User: How can a nanobody grip a helical surface where exposed leucines and valines lie among charged side chains and tyrosines? The target is an ArsR family transcriptional regulator from Thermoprotei, possibly just one domain.

Target sequence: MSVLLTSRGRYKILKVIYDYGEVNISRIARETGLNYSYVRKYLNELKSAGIVNERIFGRAKMYSINYTSSKALLVRDLLKVLDEVES

Starting nanobody: QVQLQESGGGLVQPGGSLRLSCAASGSTSSIDVEGWYRQAPGKQRELVAAIDSDGNTYYADSVKGRFTISRDNAKNTVYLQMNSLKPEDTAVYYCTALSTSELELYWGQGTQVTVSS

In silico complex, binder last:
Amino acid sequence: MSVLLTSRGRYKILKVIYDYGEVNISRIARETGLNYSYVRKYLNELKSAGIVNERIFGRAKMYSINYTSSKALLVRDLLKVLDEVES
Amino acid sequence: QVQLQESGGGLVQPGGSLRLSCAASGSTSSIDVEGWYRQAPGKQRELVAAIDSDGNTYYADSVKGRFTISRDNAKNTVYLQMNSLKPEDTAVYYCTALSTSELELYWGQGTQVTVSS
Repeated sequence: MSVLLTSRGRYKILKVIYDYGEVNISRIARETGLNYSYVRKYLNELKSAGIVNERIFGRAKMYSINYTSSKALLVRDLLKVLDEVES
Repeated sequence: QVQLQESGGGLVQPGGSLRLSCAASGSTSSIDVEGWYRQAPGKQRELVAAIDSDGNTYYADSVKGRFTISRDNAKNTVYLQMNSLKPEDTAVYYCTALSTSELELYWGQGTQVTVSS
């Protein structure tokens, strides 16, 4: 059954990008365990919102946090609810 | 489009308690995380506490054991119970809400908390 991208899934995608600094979509999908096409769709939304930058390196698309965006920094703070160090 | 309204701030003596409320209105169904920031004059804004739609919570080390965040889904209201207040808790407290699906961050106007003898 197809599973819609949940808020926890969206949190995990964001956290992988913040933790790695720069990362390709295949690594994000593996680290999160989420469906590749759902990850791709959300990455496009993040890019359109200015939260991540996309850089093409050869055939790979790399995603990194847009640190010039105050929204991206505030999102990082609020994602602390998923911080395993706190549990 | 979400509006956040804080209430419950005020002047309290050290050791006292206050309960802040943050009522959300508008298109609230997509909100995933709600939280409280505070900012004292001349200091950086600090995330104090946060709660997500599953009930997971976060607290800054400076407030652990003294502050409790909770949510009333029926009222679309988030609370911050602040106990054992200290002068260093003096700040403007801002409610905030995040929608990870809409990629929108919402802020309240802020409510002043002053802890002074």

Reply: It has to cover the greasy surface while leaving polar groups with partners or access to water. All structures and outcomes here are computed predictions of the interface, not measurements. Numbering is sequential along each chain, with no antibody scheme, and every swap is in the nanobody.

User: The first trial combines Thr100Ser, Ser101Arg and Glu104Pro in CDR3. What happens?

Reply: Thr100 hydrogen-bonds to target Arg10 and Tyr42 and touches Tyr11, Ser101 rests against Arg10, and Glu104 grazes Lys71. The trio underperforms badly in silico, with no reliable pose. Placing arginine beside Arg10 may cause repulsion, but the swaps cannot be separated.

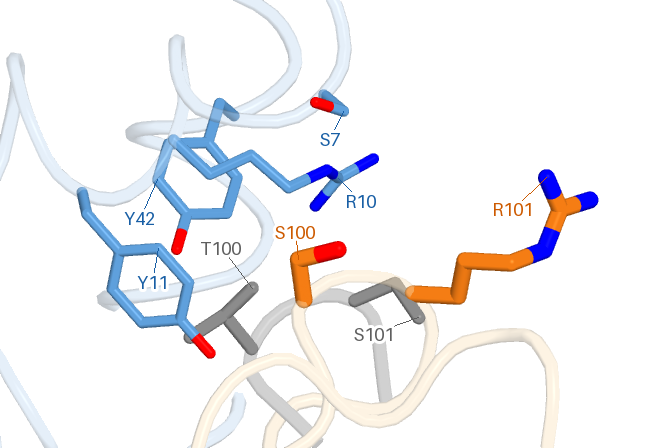
Thr100Ser and Ser101Arg near target Arg10, Tyr11 and Tyr42, with old side chains gray, new ones orange and target residues blue. Throughout, dashed lines are the polar contacts of just the one model drawn; the text goes by what most predictions agree on, which may be fewer bonds.

User: What about Leu103Gln alone?

Reply: This CDR3 leucine nestles against target Tyr42, Glu45, Leu46 and Ala49, its backbone bonded to Lys71. The swap is expected to hurt greatly. No dependable pose emerges, perhaps because a flexible amide suits this largely nonpolar niche poorly.

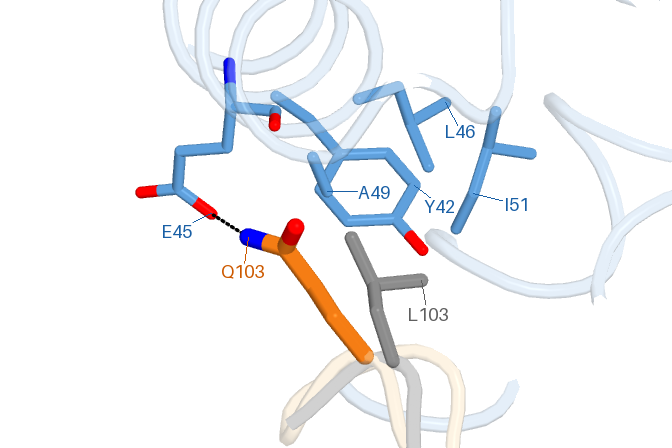
Leu103Gln with target Tyr42, Glu45, Leu46 and Ala49.

User: And Asp52Tyr in CDR2?

Reply: Asp52 lies against target Tyr11 and Val81. Tyrosine underperforms by a wide margin in silico. The model cannot place the binder confidently; the ring may lack room in these surroundings.

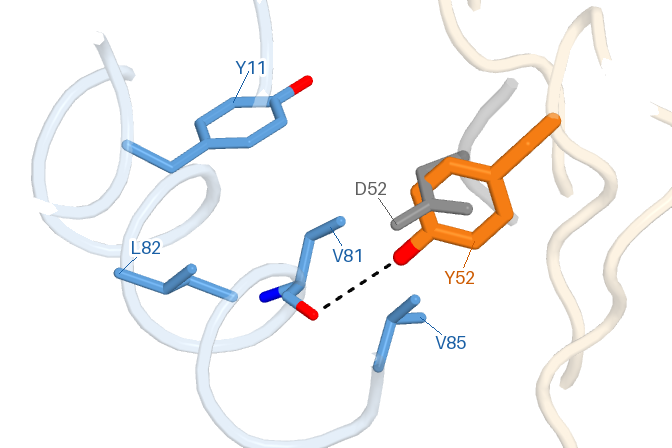
Asp52Tyr with target Tyr11, Val81 and Leu82.

User: How do Tyr58Phe, Thr100Leu and Leu103His fare together?

Reply: Tyr58, in CDR2, covers target Lys80 and Val81, while Thr100 and Leu103 hold the contacts described. The predicted result is about even. Phe58 keeps the same partners, Leu100 loses the hydrogen bond to Arg10, and His103 trades Leu46 contact for a hydrogen bond to Glu45. Gains and losses may cancel.

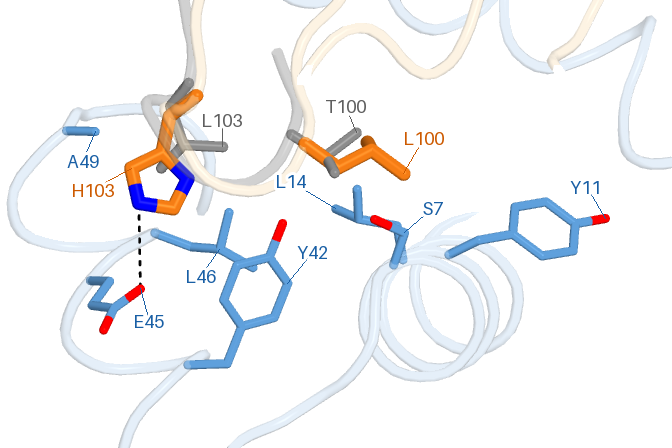
Leu103His and Thr100Leu with target Tyr11, Tyr42, Glu45 and Leu46.

User: What does Val33Ile do in CDR1?

Reply: Val33 touches target Tyr11 and Leu78. Isoleucine outperforms it in silico, giving a new best design so far. It keeps those partners and reaches Val81, so the extra carbon probably fills a hydrophobic gap.

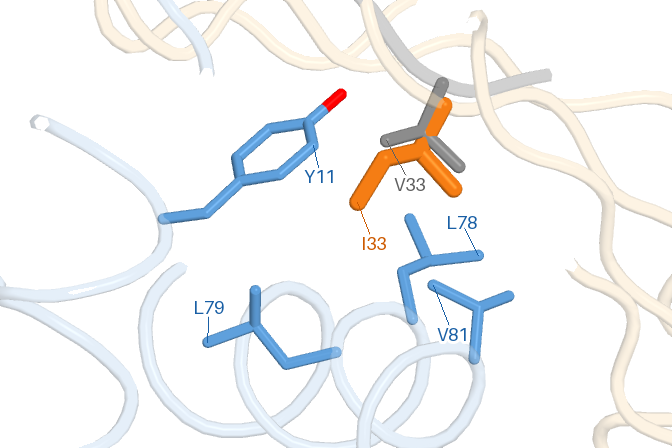
Val33Ile with target Tyr11, Leu78 and Val81.

User: Suppose that design takes Ile33Met, Tyr59His and Ser101Trp.

Reply: Ile33 sits against target Tyr11, Leu78 and Val81, Tyr59 in CDR2 brushes Glu84, and Ser101 meets Arg10. Together the swaps are expected to hurt severely. With no trustworthy pose, neither flexible methionine nor bulky tryptophan can be singled out, and histidine could also contribute.

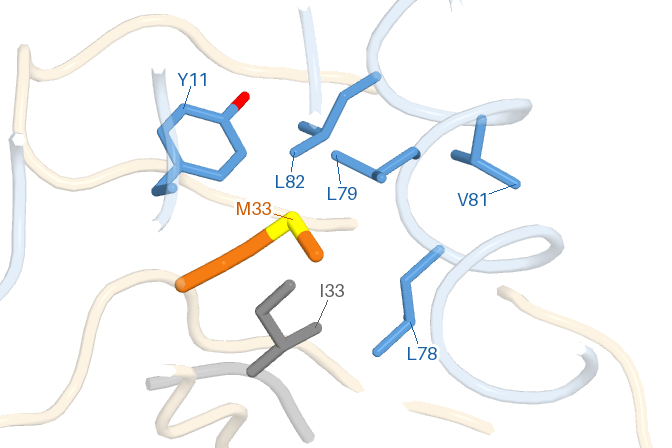
Ile33Met with target Tyr11, Leu78 and Val81.

User: What about Tyr58Gly, Leu98Phe and Leu105Phe?

Reply: Tyr58 now contacts target Lys80, Val81 and Glu84. In CDR3, Leu98 touches Val75 and Leu78, and Leu105 touches Leu74. The set is expected to help and becomes the best design so far. Phe105 spreads across Lys71, Leu74, Val75 and Leu78, Phe98 stays on Val75, and Gly58 makes only slight contact. Binder Glu104 also gains a salt bridge to Lys71. Broader hydrophobic coverage is a plausible cause, though the credit belongs to the set.

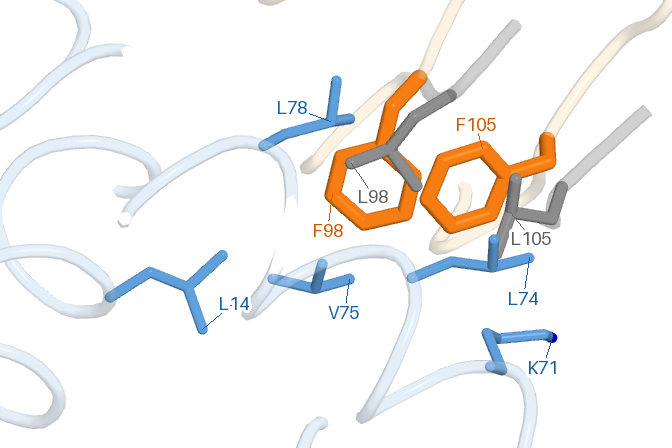
Leu105Phe and Leu98Phe with target Lys71, Leu74, Val75 and Leu78.

User: Then Asp54Leu, Thr57Ser and Thr100Pro?

Reply: In CDR2, Asp54 has no lasting partner and Thr57 skims target Leu82. Thr100 contacts Arg10, Tyr11, Leu14 and Tyr42. Performance in silico hardly changes, so the swaps are dropped. Leu54 reaches Arg8 and Pro100 keeps the backbone bond to Tyr42, but other CDR3 contacts fall away, possibly offsetting the gains.

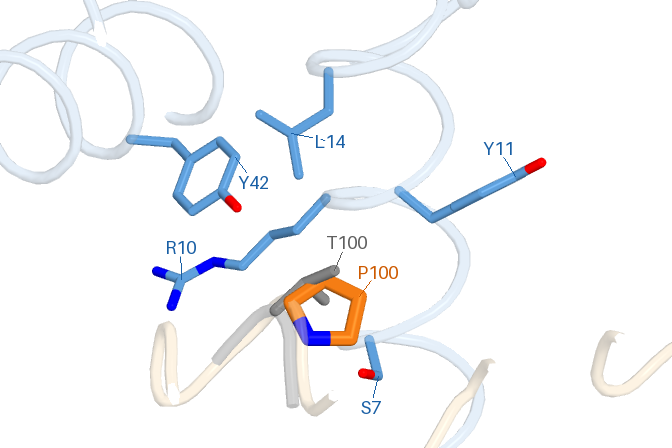
Thr100Pro with target Ser7, Arg10, Tyr11 and Tyr42.

User: What if Phe98Leu is made by itself?

Reply: Phe98 rests on target Val75. Going back to leucine is expected to hurt substantially. Leu98 touches both Val75 and Leu78, yet binder Thr100 loses its bond to Tyr42 and Leu103 leaves Leu46. In this design, the ring may brace the whole loop.

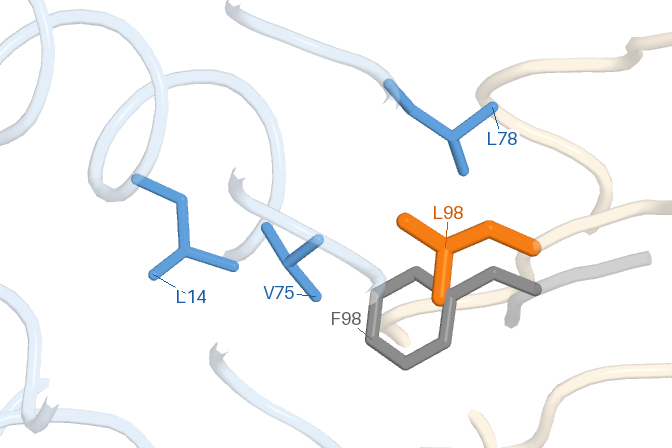
Phe98Leu with target Leu14, Val75 and Leu78.

User: How does Asp52Glu compare?

Reply: Asp52 now touches and hydrogen-bonds to target Tyr11. The longer acid comes out level in silico and is not kept. It contacts Leu82 instead, apparently an even exchange.

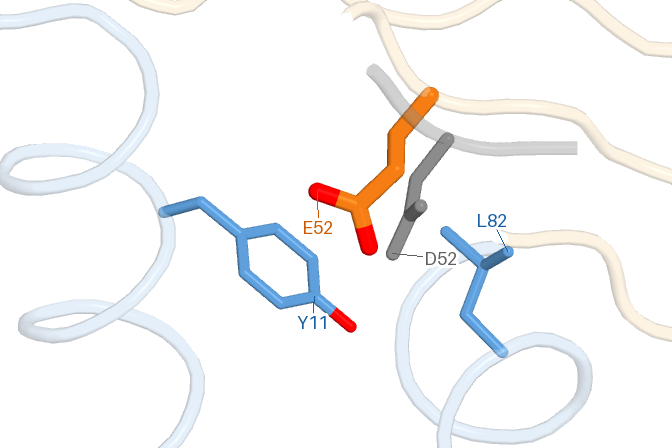
Asp52Glu with target Tyr11 and Leu82.

User: And Leu103Tyr?

Reply: Leu103 fits against target Tyr42, Leu46 and Ala49. Tyrosine underperforms it in silico. The backbone bond to Lys71 survives, but the side chain leaves those partners to touch Ile51 and hydrogen-bond to Tyr18. It is probably too large for the niche that leucine, and partly histidine, can occupy.

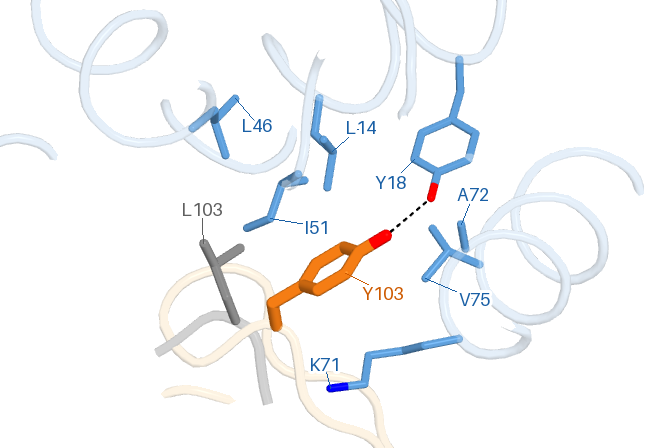
Leu103Tyr with target Tyr18, Leu46, Ile51 and Lys71.

User: Does Gly55Thr in CDR2 matter?

Reply: Gly55 has no consistent contact with the target. The swap is expected to make little difference, and glycine stays. Threonine finds no partner either, suggesting this position lies outside the interface.

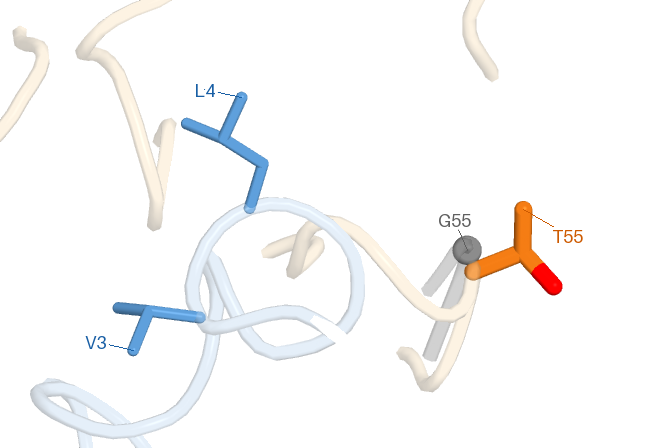
Gly55Thr with target Val3 and Leu4.

User: What comes of Tyr59Asn, Phe98Leu and Thr100Ser?

Reply: Tyr59 grazes target Val81 and Glu84, Phe98 meets Val75, and Thr100 contacts Arg10, Tyr11, Leu14 and Tyr42. In silico, this combination underperforms heavily. Asn59 remains peripheral, Leu98 shifts to Leu78, and Ser100 loses Tyr11 and Leu14. Phe98Leu alone was similarly costly, so it could account for the drop.

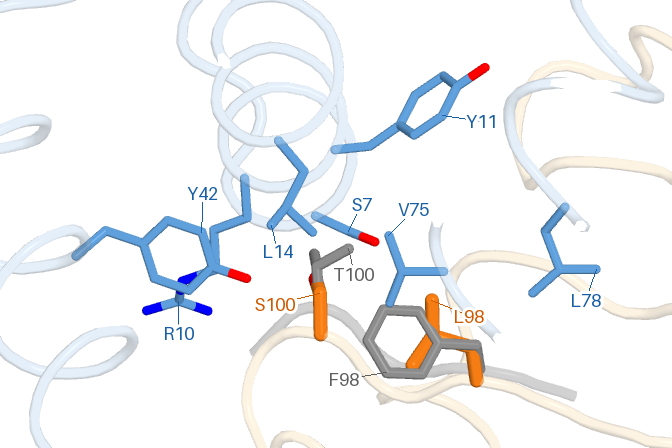
Thr100Ser and Phe98Leu with target Arg10, Tyr11, Val75 and Leu78.

User: What does Asp52Tyr do on the best design so far?

Reply: It replaces the aspartate bonded to target Tyr11. This time tyrosine outperforms in silico and is carried forward. It lies against Tyr11 and Leu82 and hydrogen-bonds to Ser7 and the backbone of Ser7 and Arg8, while binder Asp32 regains a salt bridge to Arg10. The swaps adopted since the earlier attempt, perhaps Tyr58Gly especially, may have made room for the ring.

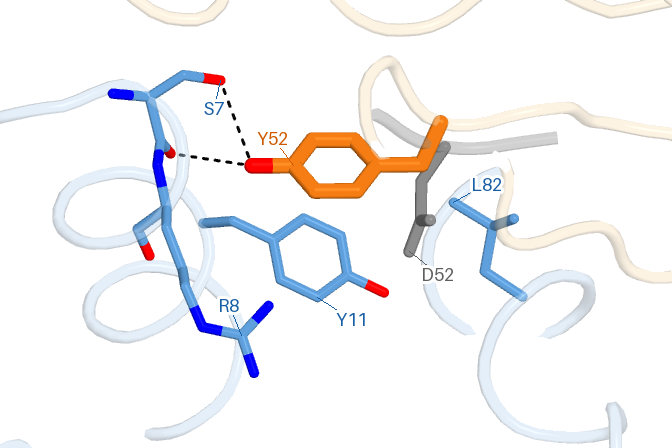
Asp52Tyr with target Ser7, Arg8, Tyr11 and Leu82.

User: What about Gly58Trp, Tyr59Ala and Thr100Ile?

Reply: Gly58 and Tyr59 only brush the target around Val81, while Thr100 hydrogen-bonds to Arg10 and Tyr42. These swaps are expected to hurt considerably. Trp58 reaches Val81, Glu84 and Val85, Ala59 loses contact, and Ile100 gives up the hydrogen bond to Arg10. The binder shifts, breaking its Asp32 salt bridge and pulling Ile33 off target Tyr11. Bulk at 58 may be responsible, but it is not tested alone.

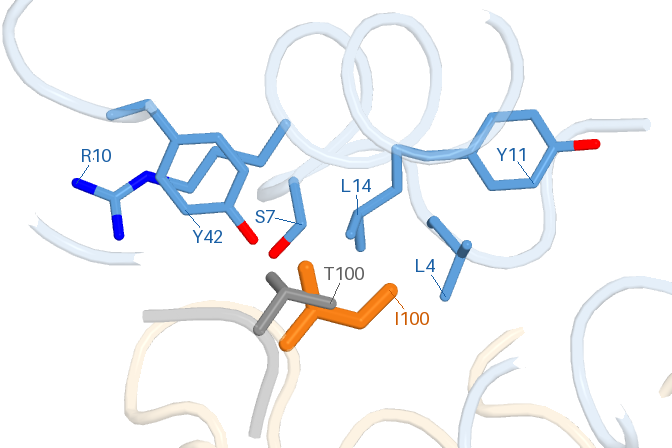
Thr100Ile with target Leu4, Ser7, Arg10 and Tyr42.

User: And Glu104Arg?

Reply: Glu104 forms a salt bridge with target Lys71. Reversing the charge is roughly neutral in silico, so glutamate remains. Arg104 has no stable partner, which suggests the bridge contributes little.

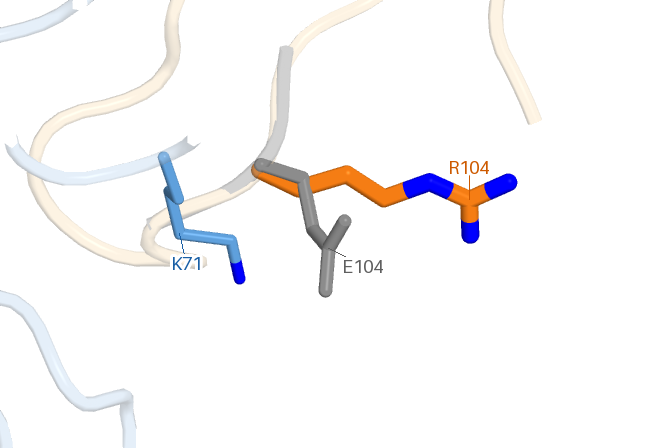
Glu104Arg with target Lys71.

User: Which design comes out best overall?

Reply: The one carrying Val33Ile, Asp52Tyr, Tyr58Gly, Leu98Phe and Leu105Phe. It far outperforms the start in silico, with a confidently predicted interface.

Its sequence: QVQLQESGGGLVQPGGSLRLSCAASGSTSSIDIEGWYRQAPGKQRELVAAIYSDGNTGYADSVKGRFTISRDNAKNTVYLQMNSLKPEDTAVYYCTAFSTSELEFYWGQGTQVTVSS

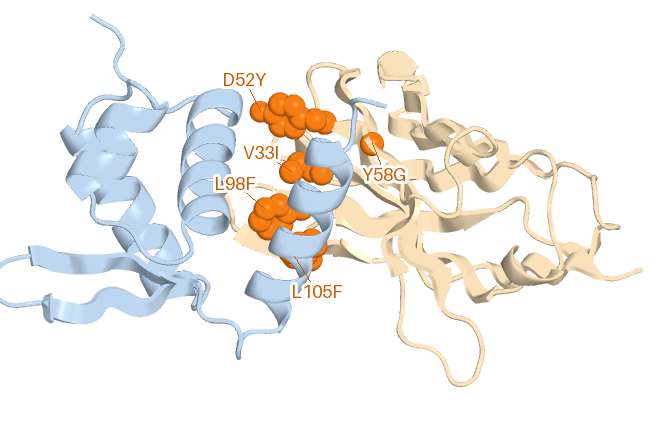
The whole final complex, with the target pale blue, the binder pale orange and side chains that differ from the start as orange spheres.

User: So what does this target want from a binder?

Reply: The predictions favor hydrophobic coverage of target Leu74, Val75, Leu78 and Leu82, supplied by binder Ile33, Phe98 and Phe105, with framework Tyr37, Leu47 and Trp107 alongside. Phe98 is supported by its own reversal, whereas Phe105 and Gly58 are supported only as part of a set. Position 103 suits leucine, sized for the niche by target Tyr42 and Leu46.

At the polar edge, the favored design has Asp32 and Thr100 engaging target Arg10, though other residues at 100 are tolerated in combinations that keep the backbone bond to Tyr42. Tyr52 joins ring packing to hydrogen bonding, but is expected to help only in suitable surroundings. Positions 55 and 104 look permissive.

The predictions argue against glutamine or tyrosine at 103 and against shrinking Phe98. Less certainly, because they appear only in combinations, they discourage large side chains at 101 and tryptophan at 58 alongside Tyr52.